# Nanobody substitutions against an RNase H type-1 domain protein

The target was an RNase H type-1 domain-containing protein from Lactobacillales, possibly one domain of a longer chain. The site covered strands bearing both hydrophobic and charged side chains, with adjoining helices and loops.

Target: MIRVRTDAAVNGNPGKVGIGIEILYEKQQFLFKENSEQLMDNHQAELWAIYRALIILQEKEWHHDMIFLNSDSKFAMMAIEKNYTKQVAYQEILKKVQGELQFFPQLFLEWIPEKENRGADQLARQALQQILGK

Starting nanobody: DVQLVESGGGLVQAGGSLRLSCAASGFTISDYGMYWGRQAPGKGREWVSGISSFLGFTYYADSVKGRFTISRDNAKNTLYLQMNNLKPEDTALYYCARREDTEYFDFYWGQGTQVTVSS

Predicted complex (target, then binder):
Amino acid sequence: MIRVRTDAAVNGNPGKVGIGIEILYEKQQFLFKENSEQLMDNHQAELWAIYRALIILQEKEWHHDMIFLNSDSKFAMMAIEKNYTKQVAYQEILKKVQGELQFFPQLFLEWIPEKENRGADQLARQALQQILGK
Amino acid sequence: DVQLVESGGGLVQAGGSLRLSCAASGFTISDYGMYWGRQAPGKGREWVSGISSFLGFTYYADSVKGRFTISRDNAKNTLYLQMNNLKPEDTALYYCARREDTEYFDFYWGQGTQVTVSS
Repeated sequence: MIRVRTDAAVNGNPGKVGIGIEILYEKQQFLFKENSEQLMDNHQAELWAIYRALIILQEKEWHHDMIFLNSDSKFAMMAIEKNYTKQVAYQEILKKVQGELQFFPQLFLEWIPEKENRGADQLARQALQQILGK
Repeated sequence: DVQLVESGGGLVQAGGSLRLSCAASGFTISDYGMYWGRQAPGKGREWVSGISSFLGFTYYADSVKGRFTISRDNAKNTLYLQMNNLKPEDTALYYCARREDTEYFDFYWGQGTQVTVSS
């Protein structure tokens, strides 16, 4: 069983992006952080963090396991669950996420409060600081 | 104090329907992710369906999508599984489960209810 927690940090709205990904595989923790010069708003960045987590899971060949995907973004979780957003700006990244979800036979969405996602948040902020030159 | 009591299983012909119930006591059902699992003879346990806490995000195994519907009645503190167009492959012991928290992989399991689908 796998628990995946994702978060994003954005410098501005839109702005440069850092993402954090925590993967708990049974009792082992794996930490990832990535950044992007491509400007995003908060919602785009949260969906991009989930997209990147899905790619990492497939690269490790863990996508066949049972996965609990945690996010503190109600927007991202609701958009993925419904496969819909009325805002055109988010439809392209949502389509990318949905395209990758097809390879995950046992993936469960779990919304979590921000206070439970501090590890992924810290990774996202660290990744963002790396491209801000600090 | 925590109890999960499954009911509604039985013998049904292929193409038939059943509704499983899971009566919960000792906790509020909407505060937790709630799940249905099943175990067929000679096979491991598999997940069938789930519904997340509060926001009610649903999961369905590919083998049951479009045929099964998970729901909950918070006033009755009860989880349901509506099973339509049943197939012999759906024959299994069906378990209700509570997700203990999002930090761990622990579940509290009920005793199960038998579903038998004859051809």

All structures and changes in binding described here were predicted, and none was measured. Numbering is sequential along each chain, not by an antibody scheme. Each mutant was made from, and compared with, the best nanobody so far, called the working design.

## T58N/F105V

Binder Thr58, in CDR2, hydrogen-bonded to target Glu81, while Phe105, in CDR3, covered target Met1, Ile2, Arg3, Leu24, Glu26 and Phe68. The mutant was computed to be unfavorable. Asn58 held no stable contact and Val105 reached only target Met1, Arg3 and Phe68, so either loss may have mattered.

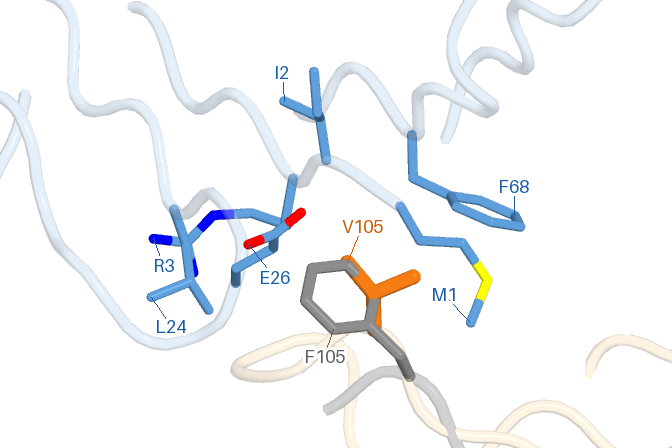
F105V, with the old side chain gray, the new one orange, and target residues including Met1, Arg3 and Phe68 blue. Here and below, any dashes link polar atoms that lie close in one sampled model; a bond that most other predictions lack is treated as absent in the text.

## Y104D/D106E

Neither Tyr104 nor Asp106 of CDR3 had a lasting target contact. Replacing them was expected to reduce affinity. The new residues made none either, leaving the result unexplained by contacts.

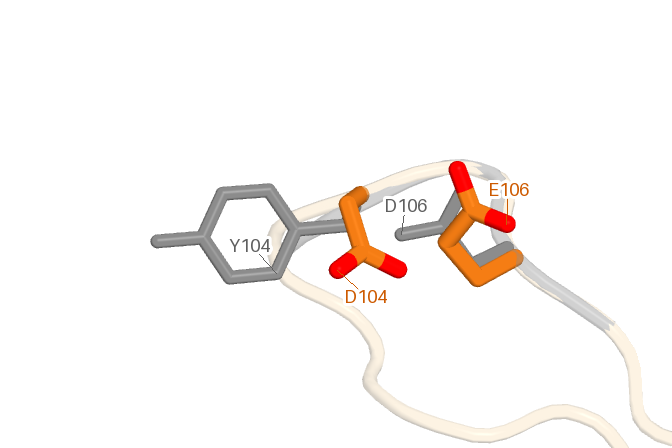
Y104D/D106E, with no target residue near enough to draw.

## Y59S/F105Y

CDR2 Tyr59 lay against target Gln106 and Phe108, and binder Phe105 against the target's N-terminal patch. This pair was computed to be strongly unfavorable. No reliable complex emerged; removing one ring or adding a hydroxyl to the other may have disrupted packing.

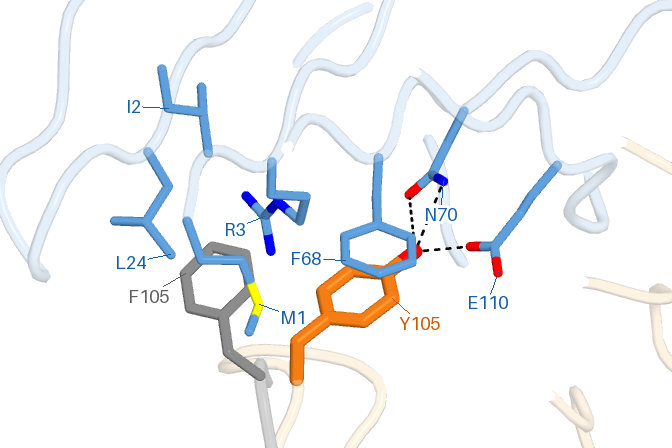
F105Y with target residues including Met1, Arg3, Leu24 and Phe68.

## F57R/R99L

CDR2 Phe57 touched target Met77, Met78, Glu81 and Leu109; CDR3 Arg99 rested on target Phe68 and salt-bridged Glu110. The substitutions were expected to reduce affinity greatly. The nanobody could not be placed with confidence, plausibly because a charge entered a largely hydrophobic patch while a salt bridge was removed.

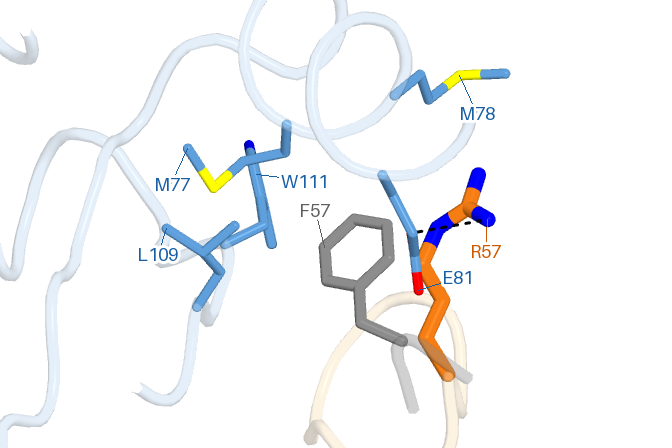
F57R with target Met77, Met78, Glu81, Leu109 and Trp111.

## I29L/G33N

In CDR1, Ile29 and Gly33 lacked stable target contacts. The mutant was computed to be favorable and became the working design. Leu29 stayed out of contact and Asn33 only grazed target Glu110. However, binder Tyr35 gained a hydrogen bond to that glutamate and binder Phe54 met target Lys74 and Met77, while some other CDR2 contacts lapsed. The benefit was probably indirect.

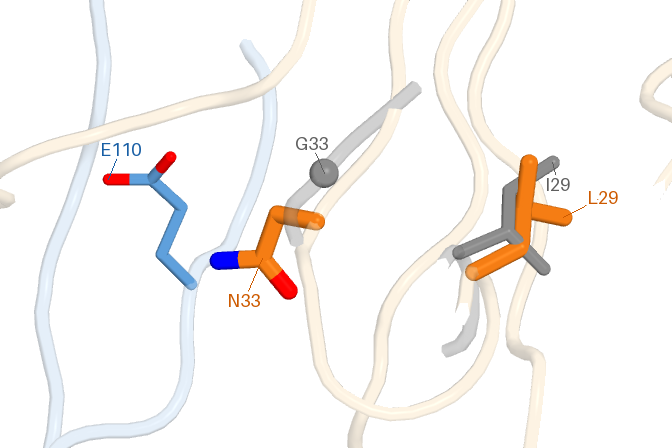
I29L/G33N with target Glu110.

## F54Y/F57I

CDR2 Phe54 contacted target Lys74, Met77, Met78 and Trp111, and binder Phe57 met target Met77, Met78 and Glu81. Changing both was computed to be highly unfavorable. Tyr54 hydrogen-bonded to target Lys74, but neither new residue reached target Met78, suggesting that a polar contact could not repay lost hydrophobic packing.

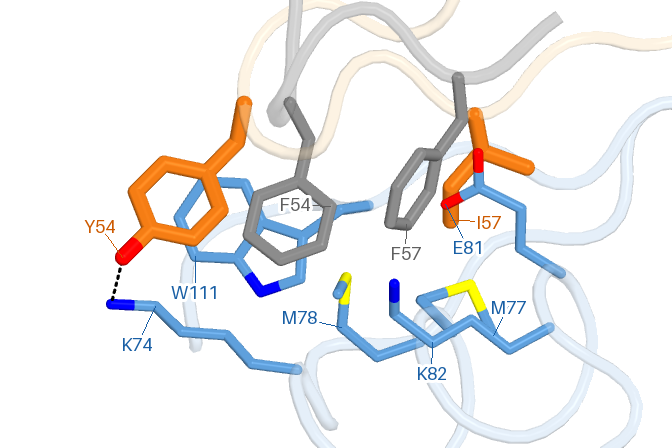
F54Y/F57I with target residues including Lys74, Met77 and Met78.

## L55I/F57P/E103D

CDR2 Leu55 and Phe57 both touched target Met78, and CDR3 Glu103 made a backbone hydrogen bond to target Arg3. The trio was expected to reduce affinity sharply. Ile55 gained packing and Asp103 salt-bridged target Arg3 and Arg5, but Pro57 merely brushed target Glu81. Losing the ring, or constraining the backbone with proline, may have outweighed those gains.

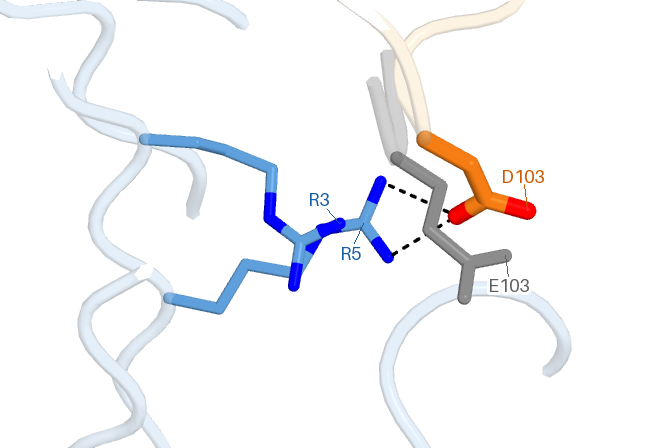
E103D with target Arg3 and Arg5.

## T58Y/F105L

Binder Thr58 now only skimmed target Glu81, while binder Phe105 still covered the N-terminal patch. These substitutions were computed to be unfavorable. Tyr58 added no contact, and Leu105 lost target Glu26 and Phe68; leucine was perhaps too small to span the patch.

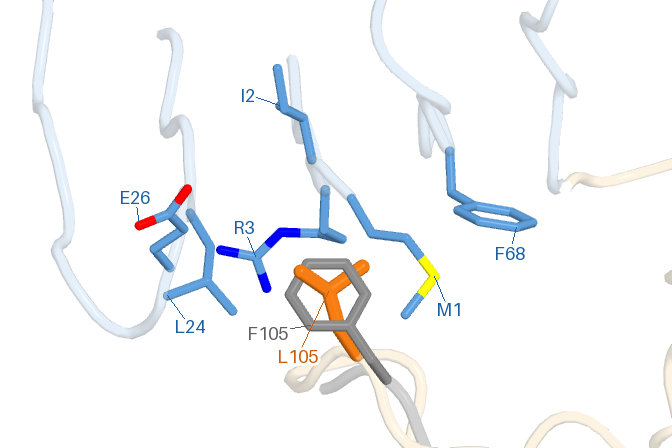
F105L with target residues including Leu24, Glu26 and Phe68.

## F54W/Y104F

Binder Phe54 sat among target Lys74, Met77, Met78 and Trp111, whereas binder Tyr104 hardly reached target Leu24. Greatly reduced affinity was expected. Phe104 remained marginal and Trp54 held no lasting contact, suggesting that the larger indole did not fit.

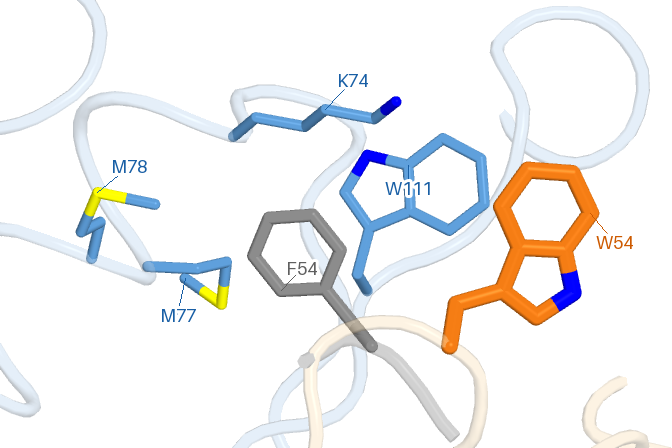
F54W with target Lys74, Met77, Met78 and Trp111.

## N33S/F57I

Binder Asn33 grazed target Glu110, and binder Phe57 leaned on target Met77, Met78 and Glu81. The combination was computed to be strongly unfavorable. Ser33 stayed peripheral, Ile57 again missed target Met78, and binder Asp62 parted from target Pro105. A β-branched side chain may have suited position 57 poorly.

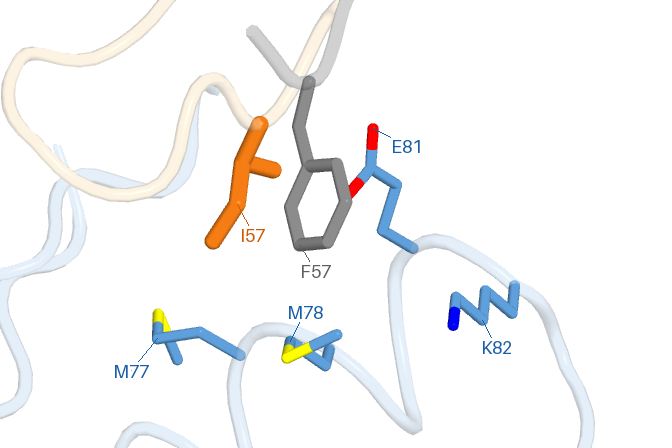
F57I with target Met77, Met78, Glu81 and Lys82.

## Y35D/G50L/L55I

CDR1 Tyr35 contacted target Phe68 and Phe108 and hydrogen-bonded to Glu110. In CDR2, Gly50 skimmed target Phe108 and Leu55 touched target Met78. This mutant was expected to reduce affinity greatly. It gave no dependable binding geometry. Aspartate may have been repelled by target Glu110, and Leu50 may have crowded the aromatic patch.

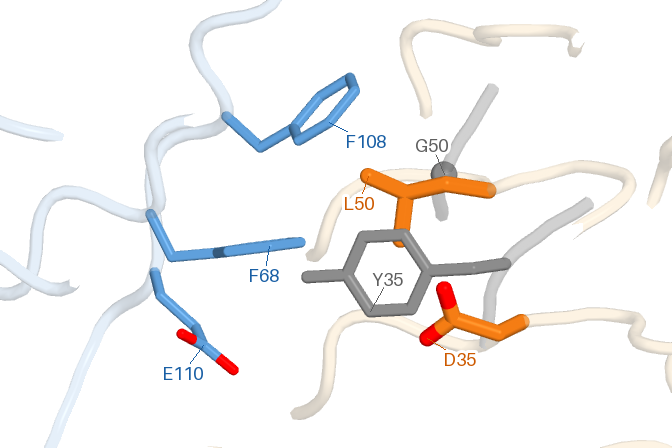
Y35D/G50L with target Phe68, Phe108 and Glu110.

## E100K/Y104T

In CDR3, Glu100 had no stable target contact and Tyr104 only brushed target Leu24. The pair was expected to enhance affinity and was carried forward. Neither new residue engaged the target, but hydrogen bonds formed from binder Asn33 to the target Leu109 backbone and from binder Ser52 to target Glu81. Binder Tyr35 lost target Phe68 and Glu110. Altered loop charge or shape may have reseated the nanobody.

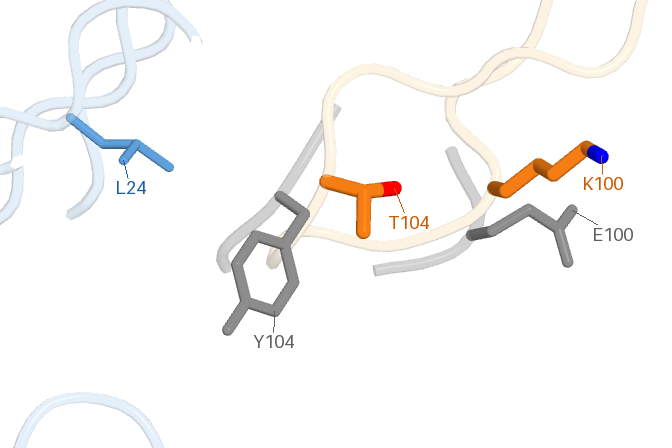
E100K/Y104T with target Leu24.

## F54E/T102L

Binder Phe54 lay on target Lys74, Met77, Met78 and Glu81; CDR3 Thr102 hydrogen-bonded to target Arg5 and Glu116 and touched Ile112. The change was computed to be highly unfavorable. Glu54 met only target Trp111, and Leu102 kept only its backbone bond to target Arg5. Probably an acid suited the methionines poorly, or leucine the charged patch.

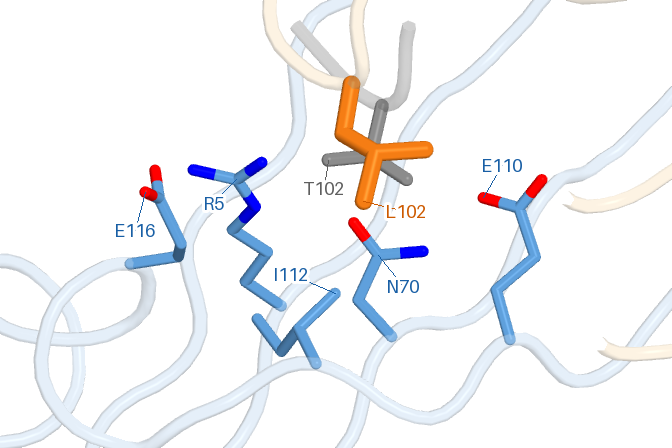
T102L with target residues including Arg5, Ile112 and Glu116.

## L55N/T102D

Binder Leu55 contacted target Met78, Glu81 and Lys82, while binder Thr102 linked target Arg5 and Glu116. Replacing them was expected to reduce affinity sharply. The nanobody shifted and Asn55 disengaged. Asp102 salt-bridged target Arg5 but lay near target Glu116, where repulsion may have offset that gain.

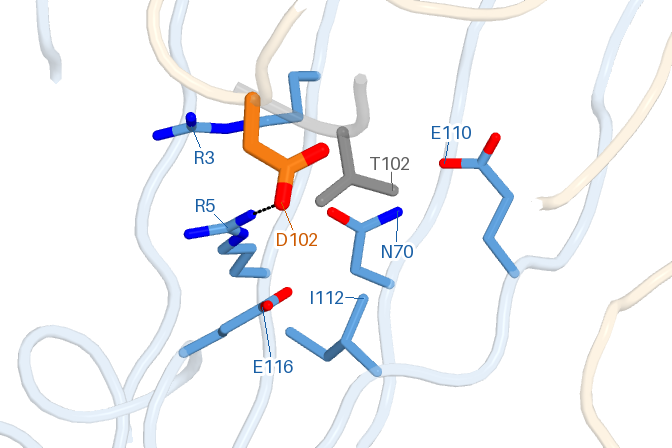
T102D with target residues including Arg3, Arg5 and Glu116.

## F54L/F105Y

Binder Phe54 covered the surface around target Met78, and binder Phe105 the N-terminal patch. Their replacement was computed to be very unfavorable. Leu54 retained only target Met77. Tyr105 hydrogen-bonded to the target Met1 backbone but lost Leu24, Glu26 and Phe68. Thinner packing at both sites was the likely cost.

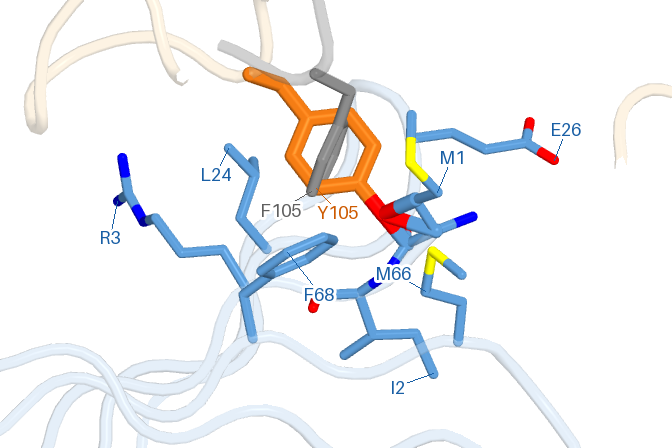
F105Y with target residues including Met1, Leu24 and Phe68.

## N33H/L55R

Binder Asn33 bonded to the target Leu109 backbone, and binder Leu55 rested on target Met78, Glu81 and Lys82. Much reduced affinity was expected. His33 preserved the bond, but Arg55 found no stable partner and binder Phe54 left target Lys74 and Met78. The long, charged side chain may have unsettled CDR2.

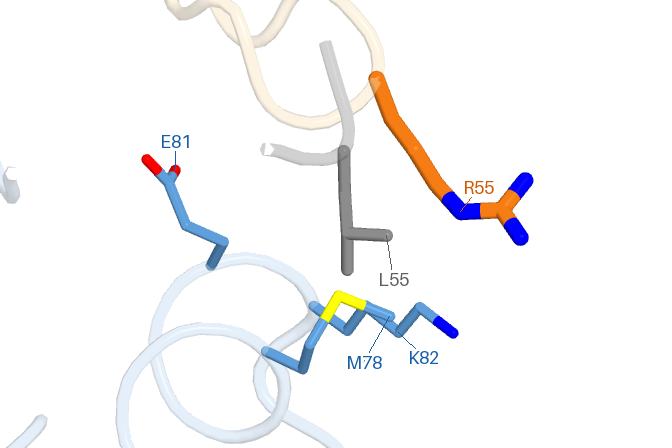
L55R with target Met78, Glu81 and Lys82.

## S53Q/L55G/F57L

In CDR2, Ser53 had no lasting contact, Leu55 touched target Met78, Glu81 and Lys82, and Phe57 now met only target Glu81. Computed to be favorable, this mutant became the working design. Gln53 and Gly55 just grazed target Glu81, while Leu57 reached target Leu109. Binder Asn33 gained target Phe108 and binder Tyr35 gained target Met66 and Phe68, although binder Thr102 lost its side-chain hydrogen bonds. A less bulky, more flexible loop may have let CDR1 settle closer.

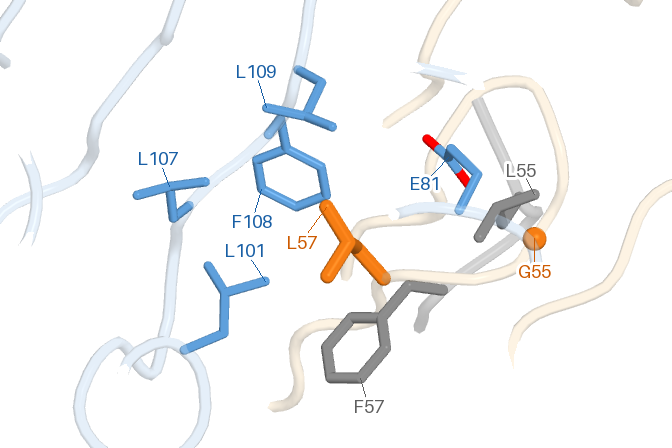
L55G/F57L, with the old binder overlaid on the new pose, near target residues including Glu81 and Leu109.

## N33S/L57I

Binder Asn33 touched target Phe108 and bonded to the backbone of target Leu109, a residue that binder Leu57 also contacted. The mutant was expected to reduce affinity greatly. Ile57 added target Glu81, but Ser33 lost its packing and hydrogen bond, and binder Phe107 left target Phe68. Serine's shorter reach or isoleucine's branching could have been responsible.

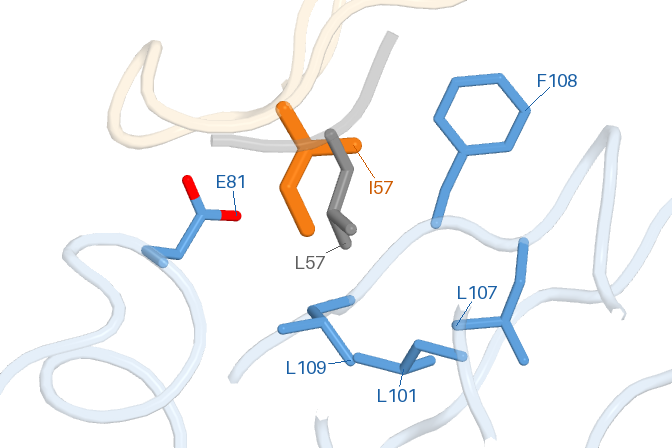
L57I with target residues including Glu81, Phe108 and Leu109.

## I29L/G33N/S53Q/L55G/F57L/E100K/Y104T

The best design combined these substitutions and was computed to be far more favorable than the start.

Final nanobody: DVQLVESGGGLVQAGGSLRLSCAASGFTLSDYNMYWGRQAPGKGREWVSGISQFGGLTYYADSVKGRFTISRDNAKNTLYLQMNNLKPEDTALYYCARRKDTETFDFYWGQGTQVTVSS

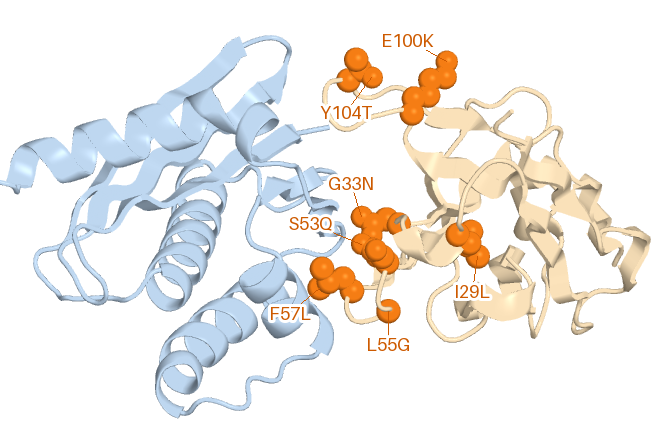
The final complex, with the target pale blue, the binder pale orange and substituted side chains as orange spheres.

## What the predictions favored

Because substitutions always came in groups, preferences at single positions remain inferences. The predictions favored aromatic coverage of the target's strands: binder Tyr35 and Tyr59 around target Phe108, and binder Phe105 and Phe107 around target Met1 and Phe68. Complementary charges sat alongside, with binder Arg99 against target Glu110, binder Glu103 against target Arg3 and Arg5, and a small, neutral Thr102 between them in CDR3.

The favored binder also had Phe54 on target Met78, Asn33 bonding to the target Leu109 backbone, Ser52 and Gly56 bonding to target Glu81, and leucine at 57 together with glycine at 55. The predictions argued against resizing Phe54 or Phe105 or making them polar, removing the rings at 35 or 59, and placing isoleucine, proline or arginine at 57. An added hydrogen bond or salt bridge did not rescue mutants that gave up central hydrophobic packing.